Q: The target is an ATP-grasp domain-containing protein from Bacillota: MGKVYLKTKFDNEIKMEIPHSVNIANAMYGFRELGAEIIPYHMIDEIYDKVTREDIVLDYIAQCNSIFVKFGITPRIPDYPDVLKPFLGRRIWKDTINSISRNEEKWSAGYFVKPVISKAFTGKIIGSISDLVGCGNYSEDYEVLVSEPLDICAEWRCFILYDEIVDVRPYGLLLDKSRKSYKYHYDFKVLDSMMEVFVKWEERPVACSMDICVTKDGKTLLVELNDSYALGCYGLASIFYAKLISARWSQLMGVRDEFHF

The starting minibinder has 88 residues: RRRFDSDDDDDDLEQFFDEAAEFAMQFGMDSEDFYEYIKIFLYFLGLDNFSEVSKEDFEKILKLLKKYIKADYNGDDDDDDDFFFRRR

Structure prediction before any mutation:
Amino acid sequence: MGKVYLKTKFDNEIKMEIPHSVNIANAMYGFRELGAEIIPYHMIDEIYDKVTREDIVLDYIAQCNSIFVKFGITPRIPDYPDVLKPFLGRRIWKDTINSISRNEEKWSAGYFVKPVISKAFTGKIIGSISDLVGCGNYSEDYEVLVSEPLDICAEWRCFILYDEIVDVRPYGLLLDKSRKSYKYHYDFKVLDSMMEVFVKWEERPVACSMDICVTKDGKTLLVELNDSYALGCYGLASIFYAKLISARWSQLMGVRDEFHF
Amino acid sequence: RRRFDSDDDDDDLEQFFDEAAEFAMQFGMDSEDFYEYIKIFLYFLGLDNFSEVSKEDFEKILKLLKKYIKADYNGDDDDDDDFFFRRR
Repeated sequence: MGKVYLKTKFDNEIKMEIPHSVNIANAMYGFRELGAEIIPYHMIDEIYDKVTREDIVLDYIAQCNSIFVKFGITPRIPDYPDVLKPFLGRRIWKDTINSISRNEEKWSAGYFVKPVISKAFTGKIIGSISDLVGCGNYSEDYEVLVSEPLDICAEWRCFILYDEIVDVRPYGLLLDKSRKSYKYHYDFKVLDSMMEVFVKWEERPVACSMDICVTKDGKTLLVELNDSYALGCYGLASIFYAKLISARWSQLMGVRDEFHF
Repeated sequence: RRRFDSDDDDDDLEQFFDEAAEFAMQFGMDSEDFYEYIKIFLYFLGLDNFSEVSKEDFEKILKLLKKYIKADYNGDDDDDDDFFFRRR
């Protein structure tokens, strides 16, 4: 049975070691309930040489990816898979951050921009030069995904485990999503159509989120996909969250998922 | 009926539970999510159930709730200070 490594920090106010985030805490509790051996650590270097293919690491995406690279695995960010392109409802293209910052037409357009490689910055709408703060600099350039804006009224995270949606939860800022989740509804038939395409995609993740929205004109659209080791739980029951993480870690490592059931 | 302010509870414990629930509701957390997080925090304190909670333990639960819920439930994975990568 593999081990579950748990990123922790010492909290000076509470005077105890705590999981580094609420998502890590939720996953840890789920793995505890599944009977996993949990081993806390502070920095990935402490465990890098100890981690085997049968182990799971509860950490941020950059740290998880460093472990995958140790085993010759480079996970691809799913974002907007070509097979689901008909559900995007907006144009998405690649650009670079310096190309955008040097061109007033681009940075004034109000497009949504996020980095291609890891979370170099949090994706956001760029509509003025002040919106570029924290997105890059003129001496280093990097690739970004650019999207036409959507008039999103509400969003949901559909948690997928072995080709089944196990839960659908409101997504976004806590106060904002609580107000919107009672007012807006997504179209189940559109979600079913997304799933029909998803399950036929040969390279699909066995566990991920499919983030969807409803727009002002009533359309149900795909926002993005996220890998199950790189997504927030938004209150997903801890056992399911642990199972999603285990499923994707095992798939990427090429080992049997010990918590399948 | 069965309520948290029953004869088995004291006023201090009821007050702390109400405070934790009120905080969670201010951030749009429903009751099922709230109870799930309470179970997680009890585990951190080495407690099996709510009846074992001292006043000091419950103050830690409130601090944990505030730290985790405010920071991570809002979806913020990154520092907000500076997203430009510069070595110091």

Where do they meet?

A: Binder helix 2 lies against a target helix bearing V22, A25, M28 and Y29, while binder helix 3 covers target I14 and I18 and forms salt bridges with target D11 and E13. All structures and effects on binding here are a model's predictions, presumably reasonable but not measured.

Q: What does F83P/F84V/F85K do in the binder's tail?

A: Of these phenylalanines, only F83 grazes the target, at F121 and T122. Predicted binding is about the same, so the parent sequence, the best so far, stays. Binder V84 meets target R157 and Y171, but K85 nears the like-charged target K119, perhaps cancelling any gain.

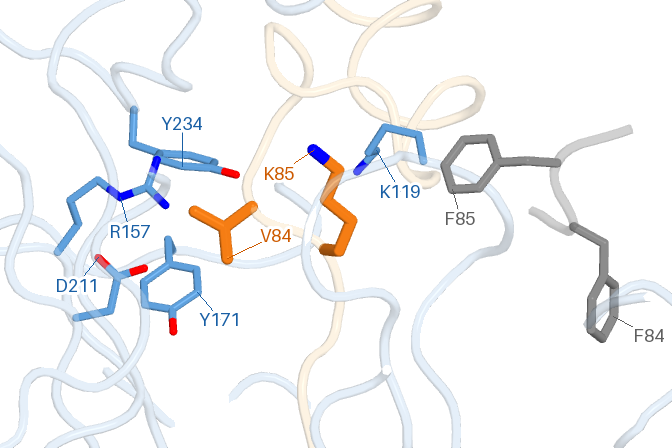
F84V/F85K near target K119, R157 and Y171, with old side chains gray, new ones orange and target residues blue. Each close-up shows one of several predicted models, with close polar atoms joined by dashes; a bond that most other predictions lack is treated as absent in the text.

Q: And F44W/L45F, in helix 2?

A: F44 rests on target P19, A25 and M28, and L45 on target M16. The pair is predicted to stabilize the complex and enters the parent sequence. W44 loses target A25 but adds L6, T8, E17 and I18, hydrogen-bonding to the E17 backbone, while F45 keeps target M16. Broader packing may explain the gain, though neither edit is isolated.

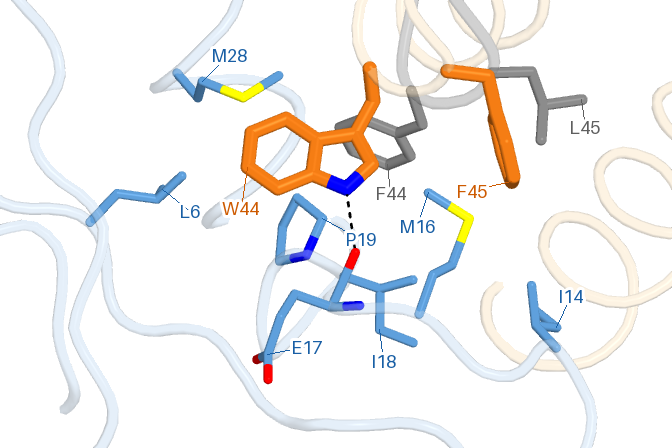
F44W/L45F among target M16, E17, P19 and M28.

Q: What about F45R/D82S?

A: F45 covers target M16, and D82, in the tail, brushes target T122. This variant is predicted to bind more weakly and is dropped. No reliable pose emerges, but a charge beside methionine plausibly fits poorly.

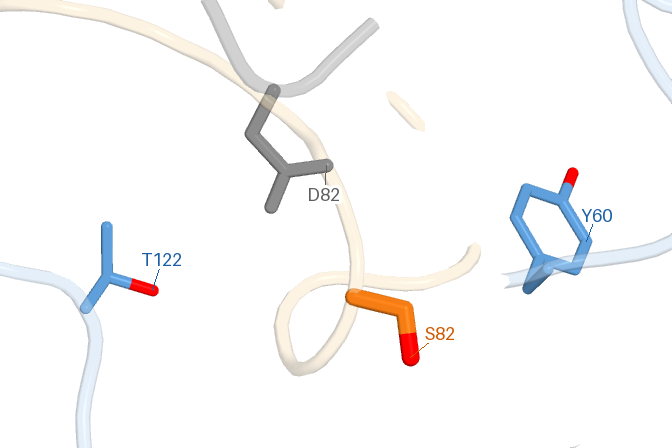
D82S overlaid on the parent's pose, near target Y60 and T122.

Q: How does F84Y/R87H fare?

A: In the tail, F84 skims target N23 and R87 has no lasting partner. Predicted binding hardly moves, and the parent sequence stands. Y84 reaches target F112, apparently to little benefit.

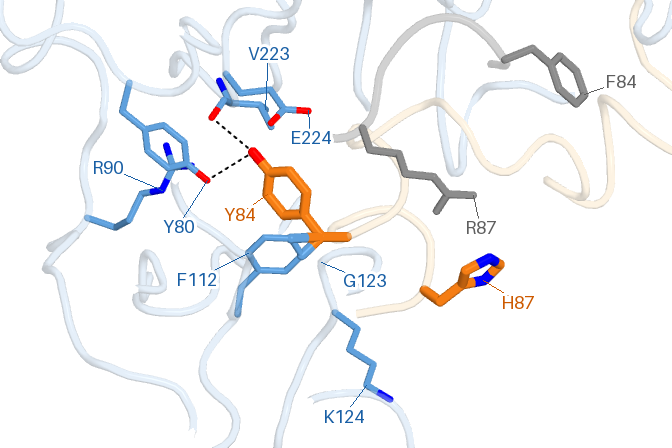
F84Y/R87H with target F112, G123 and E224.

Q: And I40V/F85W?

A: I40, in helix 2, sits against target A25, N26 and Y29, while F85 has no steady contact. The edits are predicted to destabilize the complex and are discarded. V40 loses target N26, and W85 finds target L150, I152, E155 and V223. Trimming a central side chain may cost more than the tail contacts return.

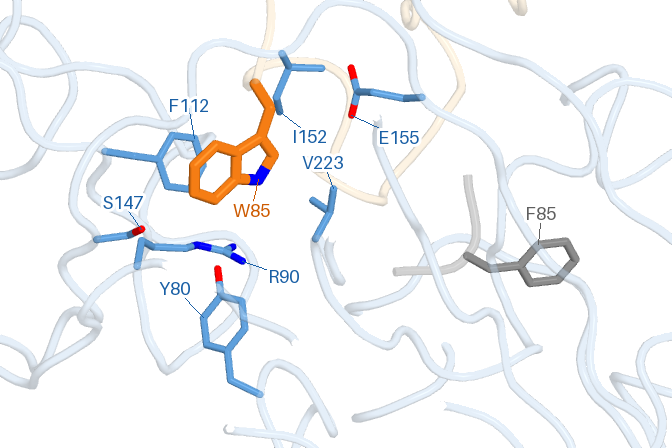
F85W near target I152, E155 and V223.

Q: What happens with I40S/D81Q/F85K?

A: Only I40 has steady contacts, again with target A25, N26 and Y29. Weaker binding is predicted, so the parent sequence stays. The pose is uncertain, though small, polar serine would plausibly leave isoleucine's space unfilled.

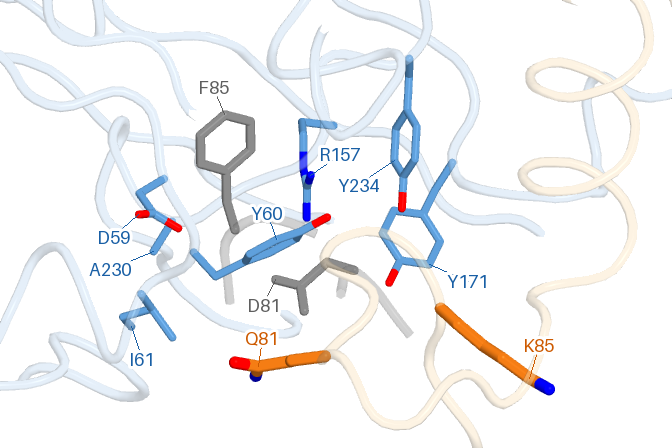
D81Q/F85K overlaid on the parent's pose, near target Y60, R157 and Y171.

Q: And Y43T/D80L/R88N?

A: Y43, in helix 2, lies across target M28, Y29 and R32. In the tail, D80 is free, while R88 touches target F112 and pairs with target E224. The variant is predicted to bind far more weakly and is rejected. It has no dependable pose; losing the aromatic ring, the salt bridge or both could be responsible.

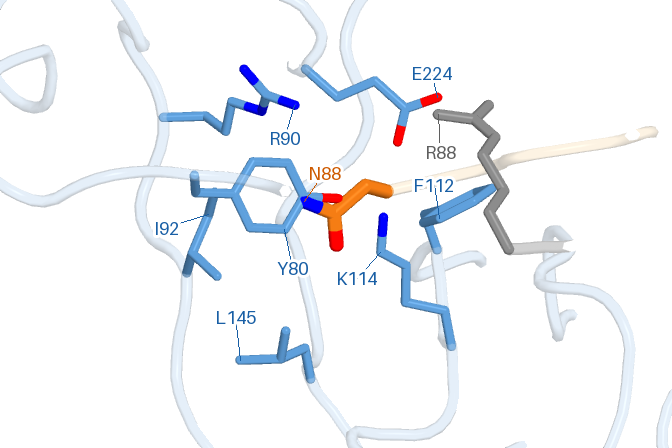
R88N overlaid on the parent's pose, near target F112 and E224.

Q: What comes of E36L/F84Y?

A: E36, in helix 2, just reaches target S238, and F84 grazes target N23. The complex is predicted to be about as stable, and neither edit is kept. L36 settles against target G235 and Y84 still only grazes, suggesting both positions are peripheral.

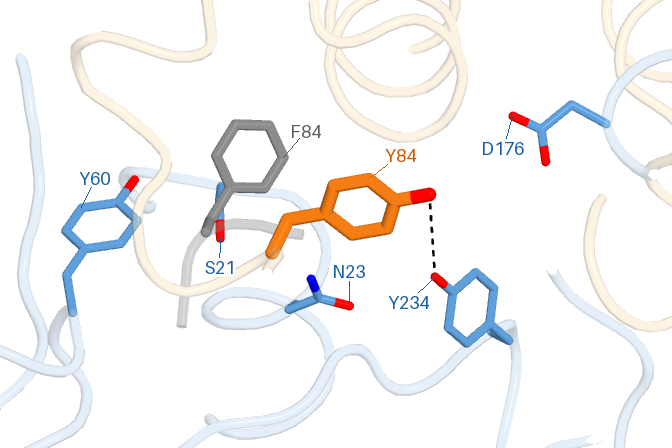
F84Y near target N23 and Y60.

Q: And I40Q/Y68R?

A: I40 contacts target A25, N26 and Y29. Y68, in helix 3, rests on target S21 and V22 and hydrogen-bonds to the target P19 backbone. The pair is predicted to destabilize the complex greatly and is dropped. No trustworthy pose results, but polar, flexible replacements probably suit these packed positions poorly.

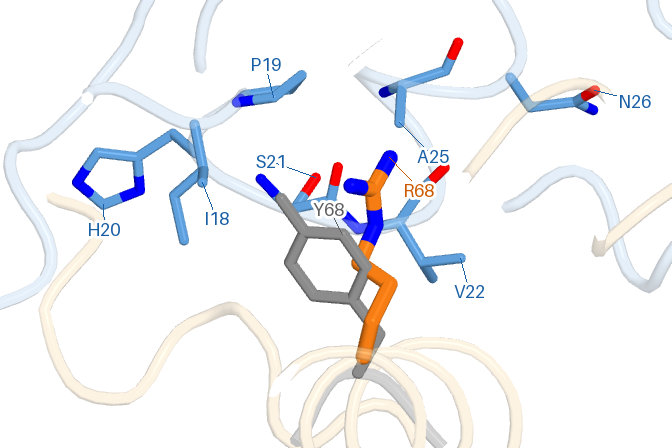
Y68R overlaid on the parent's pose, near target P19, S21 and V22.

Q: What about Y37W/L64I/A71Q?

A: Y37, in helix 2, touches target V22. In helix 3, L64 covers target I14 and I18, and A71 has no steady partner. Predicted to bind more tightly, this variant becomes the parent sequence. W37 spans target V22, A25, N26 and L174, and I64 keeps leucine's partners. Q71 meets target S21 and hydrogen-bonds to the target H20 backbone. The larger ring and the new amide may both contribute.

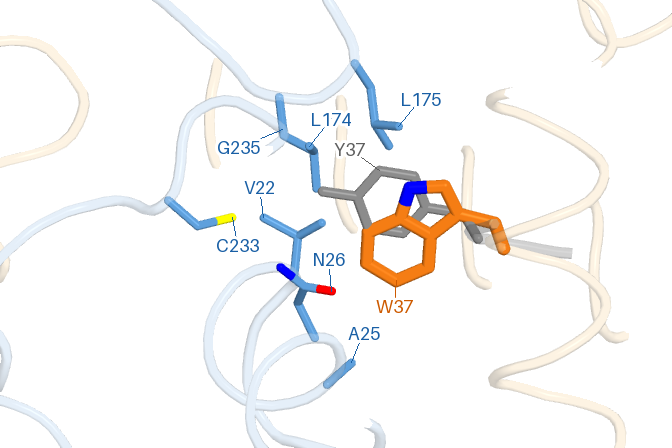
Y37W among target V22, A25, N26 and L174.

Q: And W44I/F85P?

A: W44 has its broad footprint around target P19 and its hydrogen bond to target E17, while F85 brushes target Y171. The edits are predicted to stabilize the complex and are carried forward. I44 retains only target P19 and M28, and P85 skims target T122 and G123, so local contacts don't explain the gain. The shifted pose might, since target R169 gains a hydrogen bond to the binder's G28 backbone and recovers a salt bridge with binder D33.

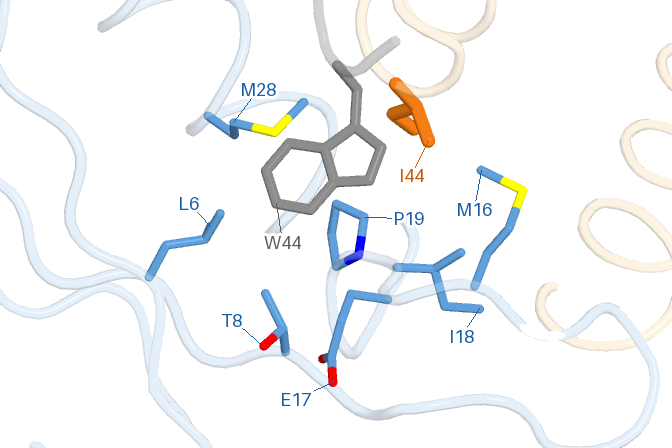
W44I near target E17, P19 and M28.

Q: How does K60F/F84L do?

A: K60, in helix 3, leans on target I14, and F84 is now unengaged. Much weaker binding is predicted, leaving the parent sequence unchanged. F60 still touches target I14 and L84 stays free. Contacts elsewhere come and go as the pose moves, without clearly explaining so large a loss.

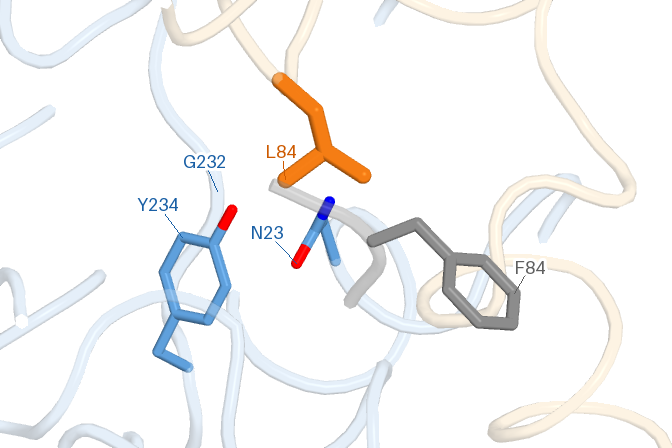
F84L with target N23, G232 and Y234.

Q: And F23L/R86Q?

A: F23, in helix 1, contacts target V22, and R86, in the tail, grazes target Y80, K114 and E224. This variant is predicted to bind more tightly and takes over as the parent sequence. L23 has no steady contact, and Q86 only brushes target F112 and G123. The benefit may be indirect, as binder Q71 gains a hydrogen bond to target K9.

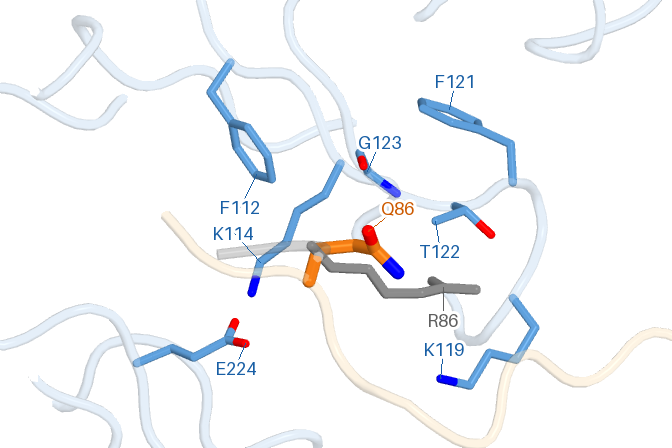
R86Q near target F112, K114, G123 and E224.

Q: What does I40S/D81Q/F84R do?

A: I40 now sits on target A25 and Y29, while D81 and F84 lack steady partners. The edits are predicted to destabilize the complex severely and are discarded. S40 loses target A25, and binder Y43 loses target M28. R84 forms salt bridges with target D211 and E224 but approaches the positive target R157. New tail contacts apparently cannot replace central packing.

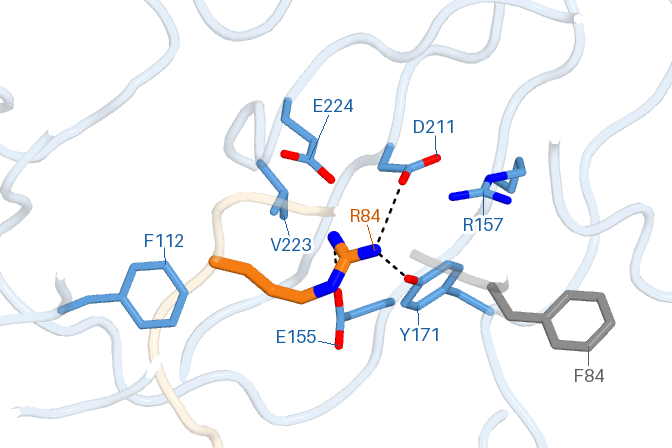
F84R among target R157, Y171, D211 and E224.

Q: And Y43N/F84R?

A: Y43 covers target M28, Y29 and R32, and F84 is free. The variant is predicted to bind more weakly and is not kept. N43 hydrogen-bonds to target R32, but both it and binder I44 lose target M28. With R84 making no lasting contact, the missing ring is the likelier cause.

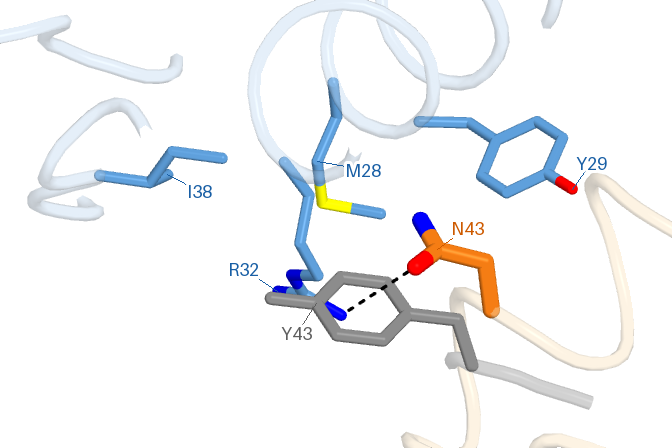
Y43N beside target M28, Y29 and R32.

Q: Which design comes out best overall?

A: The one carrying F23L/Y37W/F44I/L45F/L64I/A71Q/F85P/R86Q, predicted to bind far more tightly than the start: RRRFDSDDDDDDLEQFFDEAAELAMQFGMDSEDFYEWIKIFLYIFGLDNFSEVSKEDFEKILKILKKYIKQDYNGDDDDDDDFFPQRR

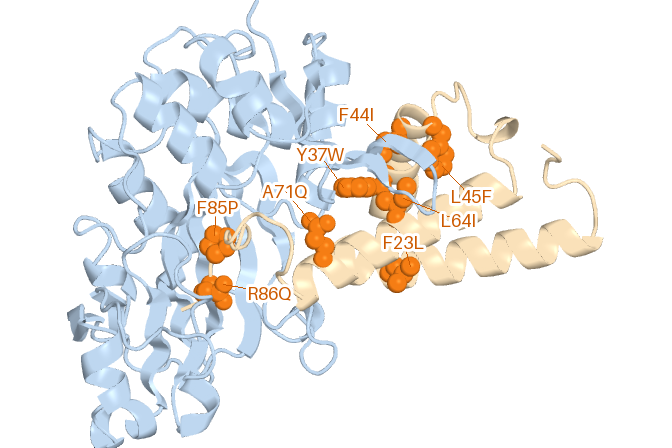
The final complex, with the target pale blue, the binder pale orange and side chains that differ from the start as orange spheres.

Q: What does this target want from a binder?

A: The predictions favor a hydrophobic face on binder helix 2: W37 over target V22 and N26, I40 against target A25 and Y29, and aromatic Y43 across target M28, Y29 and R32. Beside them, isoleucine suffices at binder position 44, and F45 covers target M16.

On helix 3, they favor nonpolar I64 against target I14 and I18, with Y68 and Q71 hydrogen-bonding to the target backbone. Salt bridges flank this packing, from binder D33 to target R169 and from binder K67 to target D11 and E13.

Because edits come in groups, individual roles remain inferences. Still, the predictions disfavor variants with smaller or polar residues at binder positions 40 and 43, arginine at 45 or 68, or phenylalanine at 60, and they show little reward for extra tail contacts alone.